The target is a DUF402 domain-containing protein from Halonatronomonas betaini, possibly one domain of it: MKTGLYKWGDYDFQYNFELIDVFKIVPNGVLCLTSALAYYDLTTYNPWQYEIAIERSKKVTLADYPPIKLVYFSSKQLELGIIEVDIDGHTVRIYDLEKTICDCVRYRNKIGIDIVKEGIKEYLKRKDKDLNKLMKYAEVCRVQKIIKEYLEVLI

The starting binder is a nanobody: QVQLQESGGGLVQAGGSLRLSCAASGSVVDFYRMDWDRQAPGKQRELVATIKGYIIAEYADSVKGRFTISRDNAKNTVYLQMNSLKPEDTAVYYCNARAKSSSGEREEYWGQGTQVTVSS

Structure prediction before any mutation:
């Protein structure tokens, strides 16, 4: 329940509070998929929902706003690659670069193969990429074959 | 062709506020990232605030808690609300936006800049 979006007399500052409010609603969630790609500058797609990974057995009551899309991971896949980042003085949980790529490949048929290919292409341009880490995560996420195929075409 | 035009700059006393606007015109484009940068005399251009997609805002440490970036839901205007201004904020402020061209290339657009001067 975000009050800052509709403050009387304020300009449209909704983006400054929405992500923080997401983690008030889903405190143990992790920002993932196209939302994480946007954070890392790996996509030209503009997500309309905050994609939040949670444990498969968990239930969360969502508000009408901010727009959250829950993504359910097994415990092992959920806990891999979580980092905490500071956004405007608040701690946000997000997957690191390599886990974000692995999750996008795993969900390629839901989020779109073109979005995933762009994400990998842009990831490979980064100086802070770690291909060994990527392949270790890919093994855990069971996407090592697919990632290897994309790398062979894109490299 | 896309053109960016900043407005809202000016002279303000320390502790005051300004609101910068950057409007895009020309071809209709869906920007995936919009930034505010600044350049003080004799210094390198620095990133001040960024908004990625519609949902993720980030700030330079020097402006956190004082500046707020926002974007019109219509996707053609970005704002920078600057509160508690300091003389150190004096600079030319530039709008930057990034879009995917019709050929699929990532393209970056810059405005001409607007002067912000903060006096003691």
């Amino acid at each position: 329940m975000k009050t800052g979006l509709y403050k009387w007399g304020d300009y449209d500052f909704q983006y400054n509070f929405e992500l923080i409010d997401v983690f008030k609603i889903v405190p143990n969630g992790v920002l993932c998929l196209t939302s994480a790609l946007a954070y890392y500058d790996l996509t030209t797609y503009n997500p309309w929902q905050y994609e939040i990974a949670i444990e498969r057995s968990k239930k969360v009551t969502l508000a009408d706003y901010p727009p959250i899309k829950l993504v359910y991971f097994s415990s092992k896949q959920l806990e891999l690659g979580i980092i905490e980042v500071d956004i405007d003085g608040h701690t946000v949980r997000i997957y690191d670069l390599e886990k974000t790529i692995c999750d996008c490949v795993r969900y390629r048929n839901k989020i779109g193969i073109d979005i995933v290919k762009e994400g990998i292409k842009e990831y490979l341009k980064r100086k802070d990429k770690d291909l060994n880490k990527l392949m270790k995560y890919a093994e855990v996420c069971r996407v090592q074959k697919i990632i290897k195929e994309y790398l062979e075409v894109l490299i | 062709q896309v053109q960016l035009q900043e407005s809202g700059g000016g002279l303000v006393q320390a502790g005051g506020s300004l609101r910068l606007s950057c409007a895009a015109s020309g071809s209709v484009v869906d920007f995936y990232r919009m930034d505010w940068d600044r350049q003080a005399p004799g210094k390198q251009r620095e990133l001040v605030a960024t908004i990625k997609g519609y949902i993720i805002a980030e700030y330079a440490d020097s402006v956190k808690g004082r500046f707020t970036i926002s974007r019109d839901n219509a996707k053609n205007t970005v704002y920078l609300q600057m509160n508690s201004l300091k003389p150190e904020d004096t600079a030319v402020y530039y709008c930057n936006a990034r879009a995917k061209s019709s050929s699929g290339e990532r393209e970056e657009y810059w405005g001409q800049g607007t002067q912000v001067t903060v006096s003691s």

The site centres on a target loop running from Asp41 to Gln49, flanked by helix residues Ala38, Tyr39, Glu118 and Glu122 and strand residues Tyr50 and Asp86. The nanobody meets it with all three binding loops (CDR1, CDR2 and CDR3) and some framework. Numbering is sequential along each chain, with no antibody scheme.

All structures and outcomes here are computed, not measured in a laboratory. Each step alters the working design, the best so far, and replacements are always in the binder.

Problem. In CDR3, Arg106 lies against the target's Thr44 and Glu122 and forms salt bridges with Glu118 and Glu122. What does Arg106Asn do?

Solution. It is predicted to be deleterious, and no reliable binding arrangement emerges. Short, uncharged asparagine probably cannot stand in for a long cation reaching the glutamates.

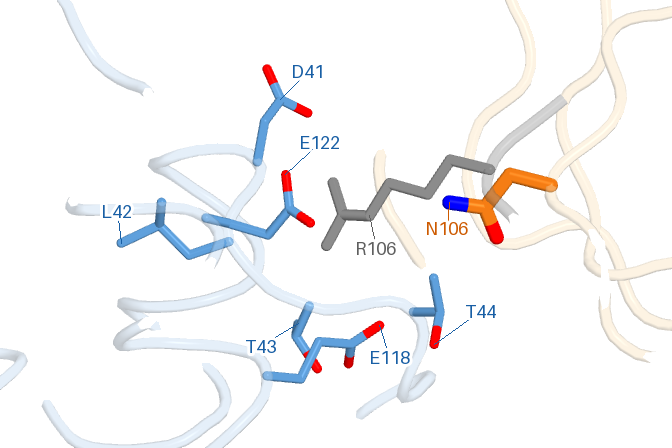
Arg106Asn beside target Thr44, Glu118 and Glu122, with the old side chain gray, the new one orange and target residues blue. Throughout, dashed lines are the polar contacts of just the one model drawn; some don't hold up in repeat predictions, and the text doesn't count them.

Problem. Arg33 in CDR1 packs and pairs with the target's Asp41, while Lys100 in CDR3 rests on Thr44. How does Arg33Lys/Lys100Asn fare?

Solution. The pair is predicted to be neutral and is not kept. Lys33 retains the salt bridge, and Asn100 both touches and hydrogen-bonds to Thr44, although binder Glu58 loses contact with target Tyr39. Preserving the charge at 33 may explain the tolerance.

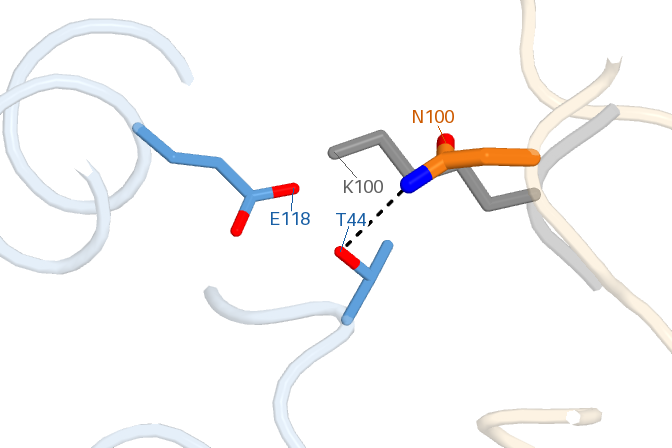
Lys100Asn with target Thr44 and Glu118.

Problem. Ala57 in CDR2 only grazes the target's Asn16 and Ile87, and Glu107 in CDR3 has no lasting contact. What follows from Ala57Ile/Glu107Lys?

Solution. The modelled interface improves, and both replacements enter the working design. Ile57 packs against target Tyr15, binder Ile55 gains contact with Trp48 and Gln49, and Lys107 still makes no steady contact. Extra nonpolar packing is a plausible cause, but neither replacement is tested alone.

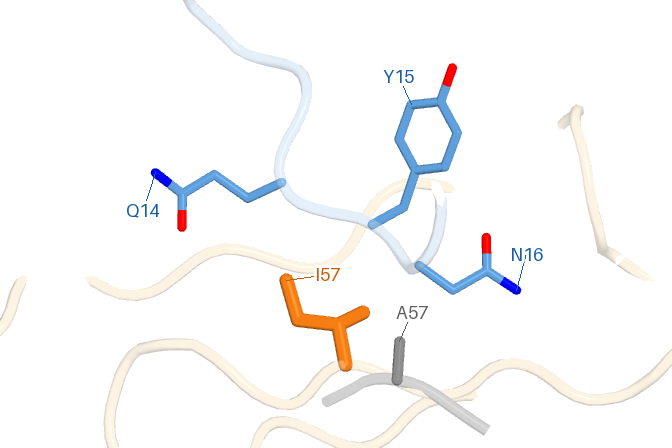
Ala57Ile near target Gln14, Tyr15 and Asn16.

Problem. In CDR1, Asp30 hydrogen-bonds to the target's Asn46, and Met34 has no steady contact. Does Asp30Asn/Met34Leu matter?

Solution. The prediction is essentially unchanged, so the working design stands. Asn30 keeps the hydrogen bond and Leu34 stays out of the interface, suggesting that position 30 can serve without a negative charge.

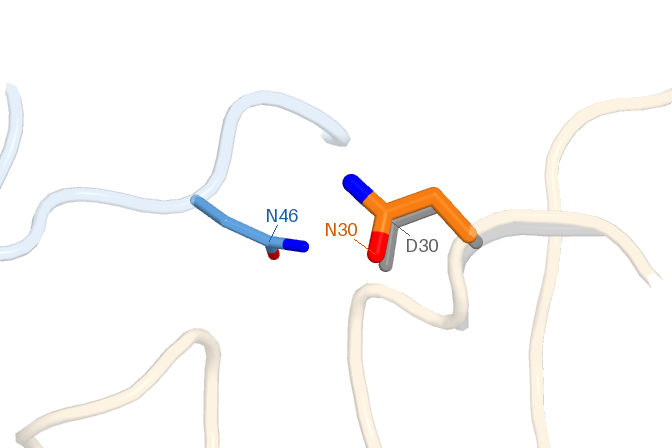
Asp30Asn with target Asn46.

Problem. Arg33 presses against the target's Asp41 in a salt bridge. What happens with Arg33Leu?

Solution. It ranks worse. Leu33 scarcely reaches Asp41. Binder Arg98 picks up a salt bridge there, but Lys52 loses its own, and Ile55 leaves Gln49. Since lysine was tolerated at 33, the missing positive charge is the likely cause.

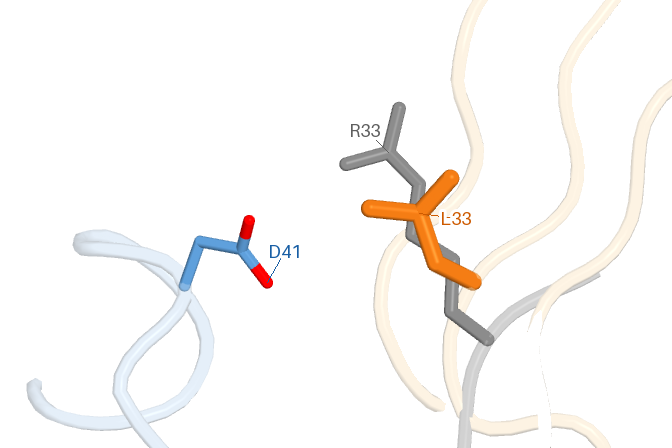
Arg33Leu with target Asp41.

Problem. Tyr32 in CDR1 and Lys100 both lean on the target's Thr44, and Lys100 now also pairs with Glu118. What is the effect of Tyr32Arg/Lys100Asp?

Solution. The variant falls far behind in the prediction, with no dependable placement on the target. It removes an aromatic ring and puts an acid near Glu118; either could hurt, and this step cannot separate them.

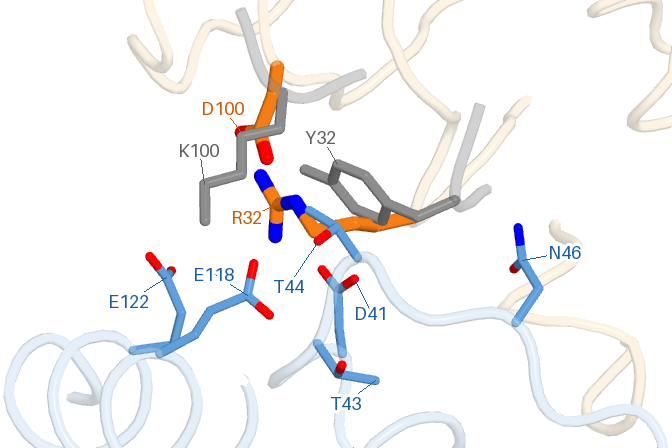
Tyr32Arg/Lys100Asp around target Thr44, Glu118 and Glu122.

Problem. Ile57 rests against the target's Tyr15. How does Ile57Pro compare?

Solution. The modelled interface deteriorates. The binder shifts, Pro57 meets target Phe17, and binder Ile55 loses Pro47, Trp48 and Gln49. Proline restricts the backbone and lacks an amide hydrogen, which may unsettle this stretch of CDR2.

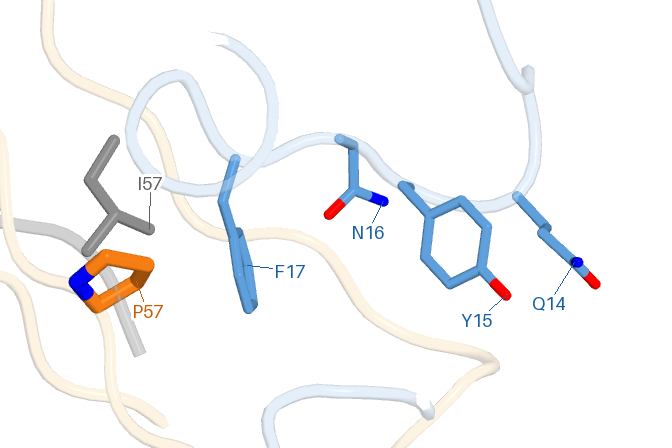
Ile57Pro near target Tyr15, Asn16 and Phe17.

Problem. Glu58 in CDR2 lies against the target's Tyr39. What does Glu58Ile bring?

Solution. It is predicted to be beneficial and is carried forward. Ile58 still packs on Tyr39, in a shifted pose. A nonpolar side chain probably suits that ring better and removes a negative charge near target Asp86 and Asp88. The gain comes despite binder Asp61 moving close to the like-charged Asp86.

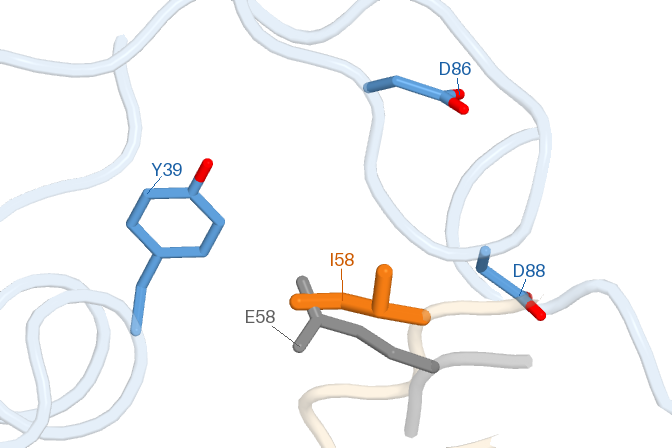
Glu58Ile with target Tyr39, Asp86 and Asp88.

Problem. Tyr54 in CDR2 now contacts the target's Asn46 and Trp48. Where does Tyr54Ile rank?

Solution. It ranks about level, and tyrosine stays. Ile54 keeps only the Trp48 contact, so a sizeable aliphatic side chain can apparently substitute for the ring.

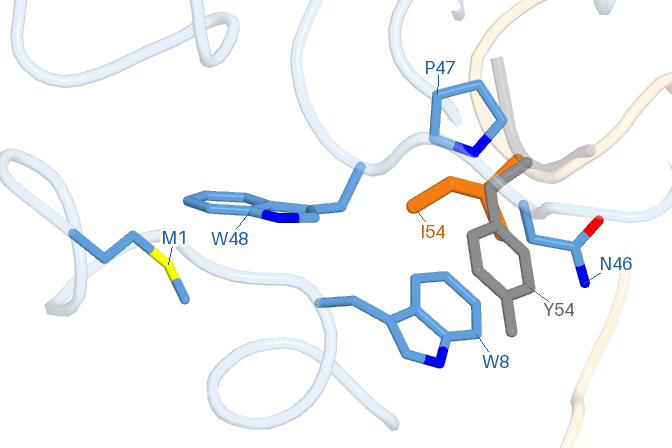
Tyr54Ile beside target Asn46, Pro47 and Trp48.

Problem. With Tyr54 still against target Asn46 and Trp48, what does Tyr54Val do?

Solution. It comes out behind in the prediction. The pose moves and Val54 touches Tyr15 and Trp48, while binder Asp61 leaves Asp86. The contacts do not readily explain the loss, though valine, one carbon smaller than isoleucine, may fill the space too poorly.

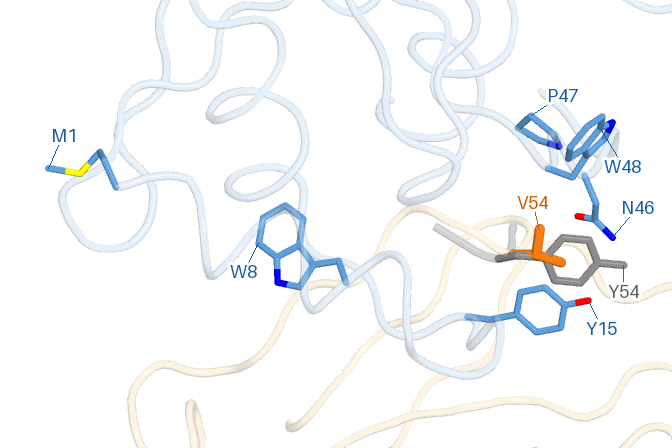
Tyr54Val with target Tyr15, Asn46 and Trp48.

Problem. Asp30 hydrogen-bonds to the target's Asn46, and Gly53 in CDR2 just brushes Asn46 and Pro47. What comes of Asp30Ser/Gly53Arg?

Solution. The pair is predicted to be strongly deleterious, leaving no trustworthy pose. Arginine may not fit where glycine approaches the target loop, although serine could also contribute.

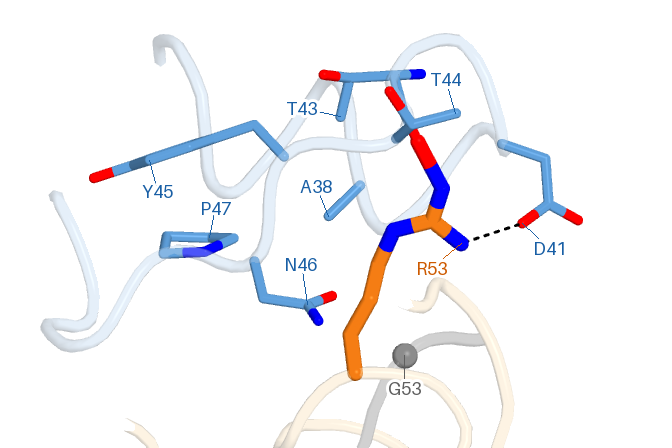
Gly53Arg near target Thr43, Tyr45, Asn46 and Pro47.

Problem. How does Tyr54Asp, replacing the ring that touches target Asn46 and Trp48, affect the complex?

Solution. It ranks far worse, and the binder cannot be placed with confidence. A small, charged group is probably a poor partner for tryptophan. Taken together, the variants at 54 suggest a need for nonpolar bulk.

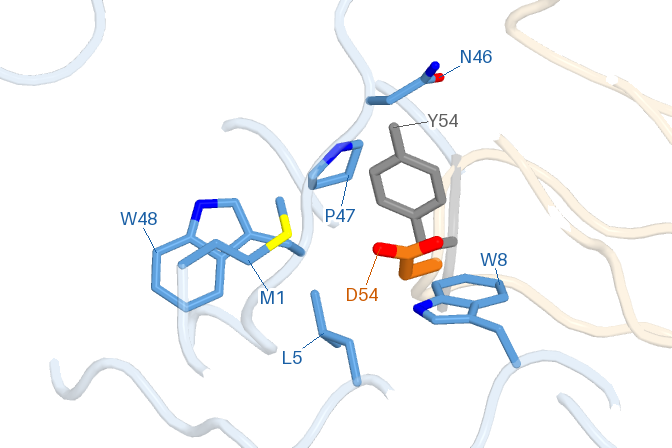
Tyr54Asp laid onto the earlier design's pose, with target Asn46, Pro47 and Trp48.

Problem. Asp30 bonds to the target's Asn46, and the backbone of Ile57 now hydrogen-bonds to that of target Asp88. What does Asp30Ile/Ile57Tyr change?

Solution. The modelled interface deteriorates. Ile30 hardly touches Asn46, and Tyr57 lies against Asn16 without the backbone bond to Asp88. Either lost hydrogen bond could be responsible.

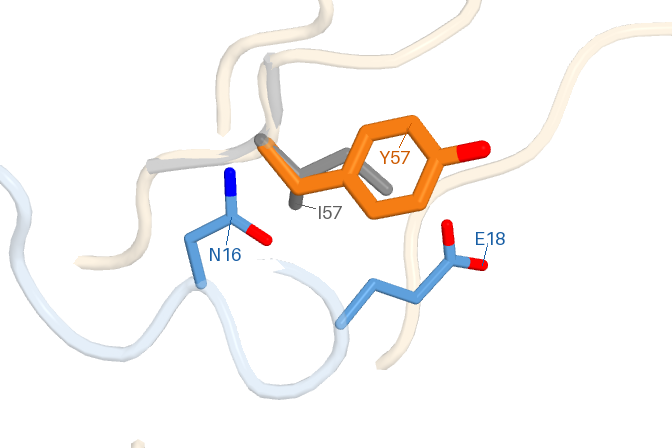
Ile57Tyr with target Asn16 and Glu18, the old binder laid onto the new pose.

Problem. Tyr32 sits against the target's Thr44. What is predicted for Tyr32Asn?

Solution. It is strongly deleterious in the prediction, and no convincing complex forms. A small amide probably cannot replace the ring's broad surface. This also suggests that losing Tyr32 could have sufficed to undo Tyr32Arg/Lys100Asp.

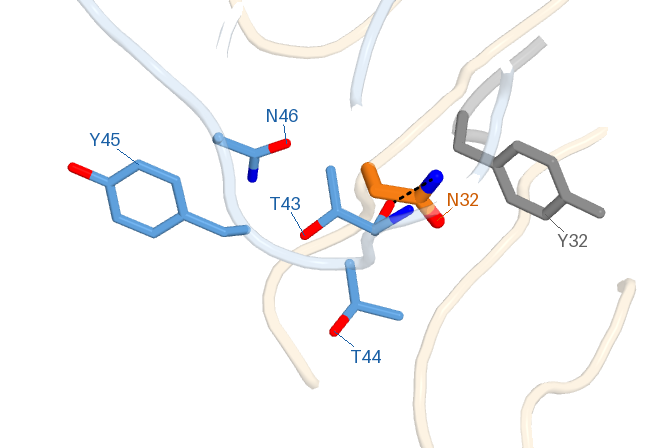
Tyr32Asn beside target Thr43, Thr44, Tyr45 and Asn46.

Problem. Gly53 makes only glancing contact with target Asn46 and Pro47. How does Gly53Leu fare?

Solution. It ranks far worse, with no reliable pose. As with arginine, there may be no room for the side chain, or CDR2 may need a backbone shape that glycine adopts easily. Faint contact need not mean spare space.

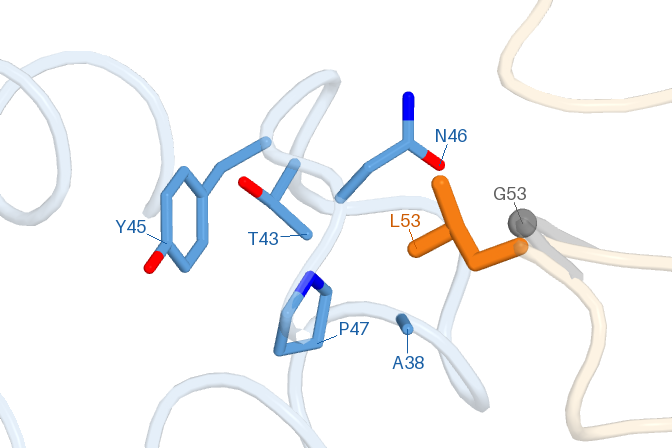
Gly53Leu near target Ala38, Asn46 and Pro47.

Problem. What happens when Tyr32Leu changes the side chain resting on target Thr44?

Solution. The variant comes out far behind in the prediction, without a credible placement. Neither leucine nor asparagine substitutes, so tyrosine's shape or hydroxyl group probably matters beyond simple hydrophobicity.

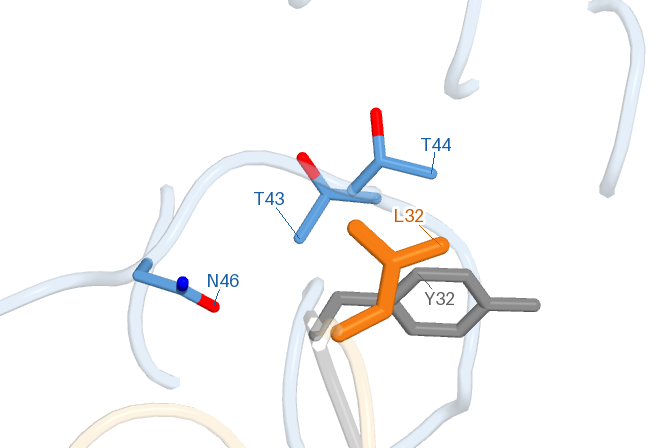
Tyr32Leu laid onto the earlier design's pose, with target Thr43, Thr44 and Asn46.

Problem. Ile55 in CDR2 touches the target's Pro47, Trp48, Gln49 and Tyr50. What results from Ile55Phe?

Solution. The modelled interface improves, and the replacement is kept. In a shifted pose, Phe55 gives up Trp48, retains the other contacts and reaches Ser35, while binder Asp61 moves away from target Asp86. The larger ring may fill this patch better, and relief of charge repulsion could help.

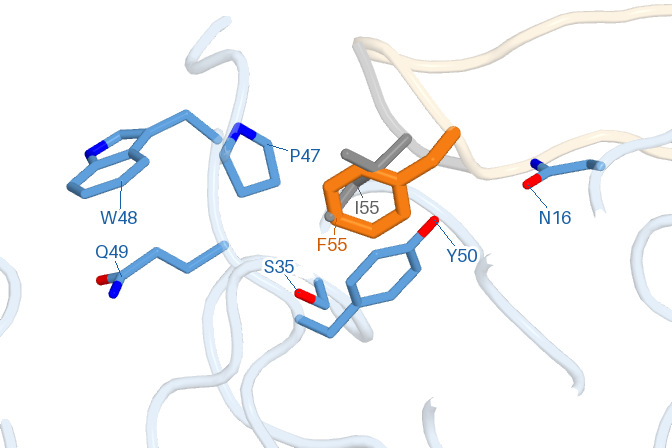
Ile55Phe among target Ser35, Pro47, Trp48, Gln49 and Tyr50.

The best design carries Ile55Phe/Ala57Ile/Glu58Ile/Glu107Lys, ranks far better than the start and has a confidently predicted interface: QVQLQESGGGLVQAGGSLRLSCAASGSVVDFYRMDWDRQAPGKQRELVATIKGYFIIIYADSVKGRFTISRDNAKNTVYLQMNSLKPEDTAVYYCNARAKSSSGERKEYWGQGTQVTVSS

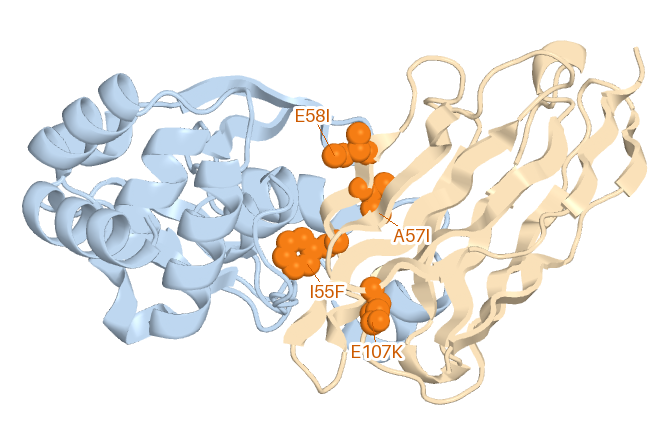
The whole final complex, with the target pale blue, the binder pale orange and side chains that differ from the start as orange spheres.

For this target, the predictions favor positive binder side chains facing its acids: arginine or lysine at 33, alongside Lys52, for Asp41, and Arg106 for Glu118 and Glu122. Binder Lys64 also pairs with Asp86, though neither it nor Lys52 was varied. Along the target's central loop, they favor tyrosine at 32 against Thr44, a hydrogen-bonding aspartate or asparagine at 30 for Asn46, and glycine at 53.

In the rest of CDR2 they favor nonpolar bulk: tyrosine or isoleucine at 54 against Trp48, phenylalanine at 55 against Pro47 and Tyr50, and isoleucine at 58 against Tyr39. Isoleucine at 57, its backbone bonded to Asp88, is retained, although its gain cannot be separated from that of Lys107.

The predictions argue against removing the charge at 33 or 106, replacing Tyr32, putting a large side chain at 53, using valine or aspartate at 54, or placing proline at 57.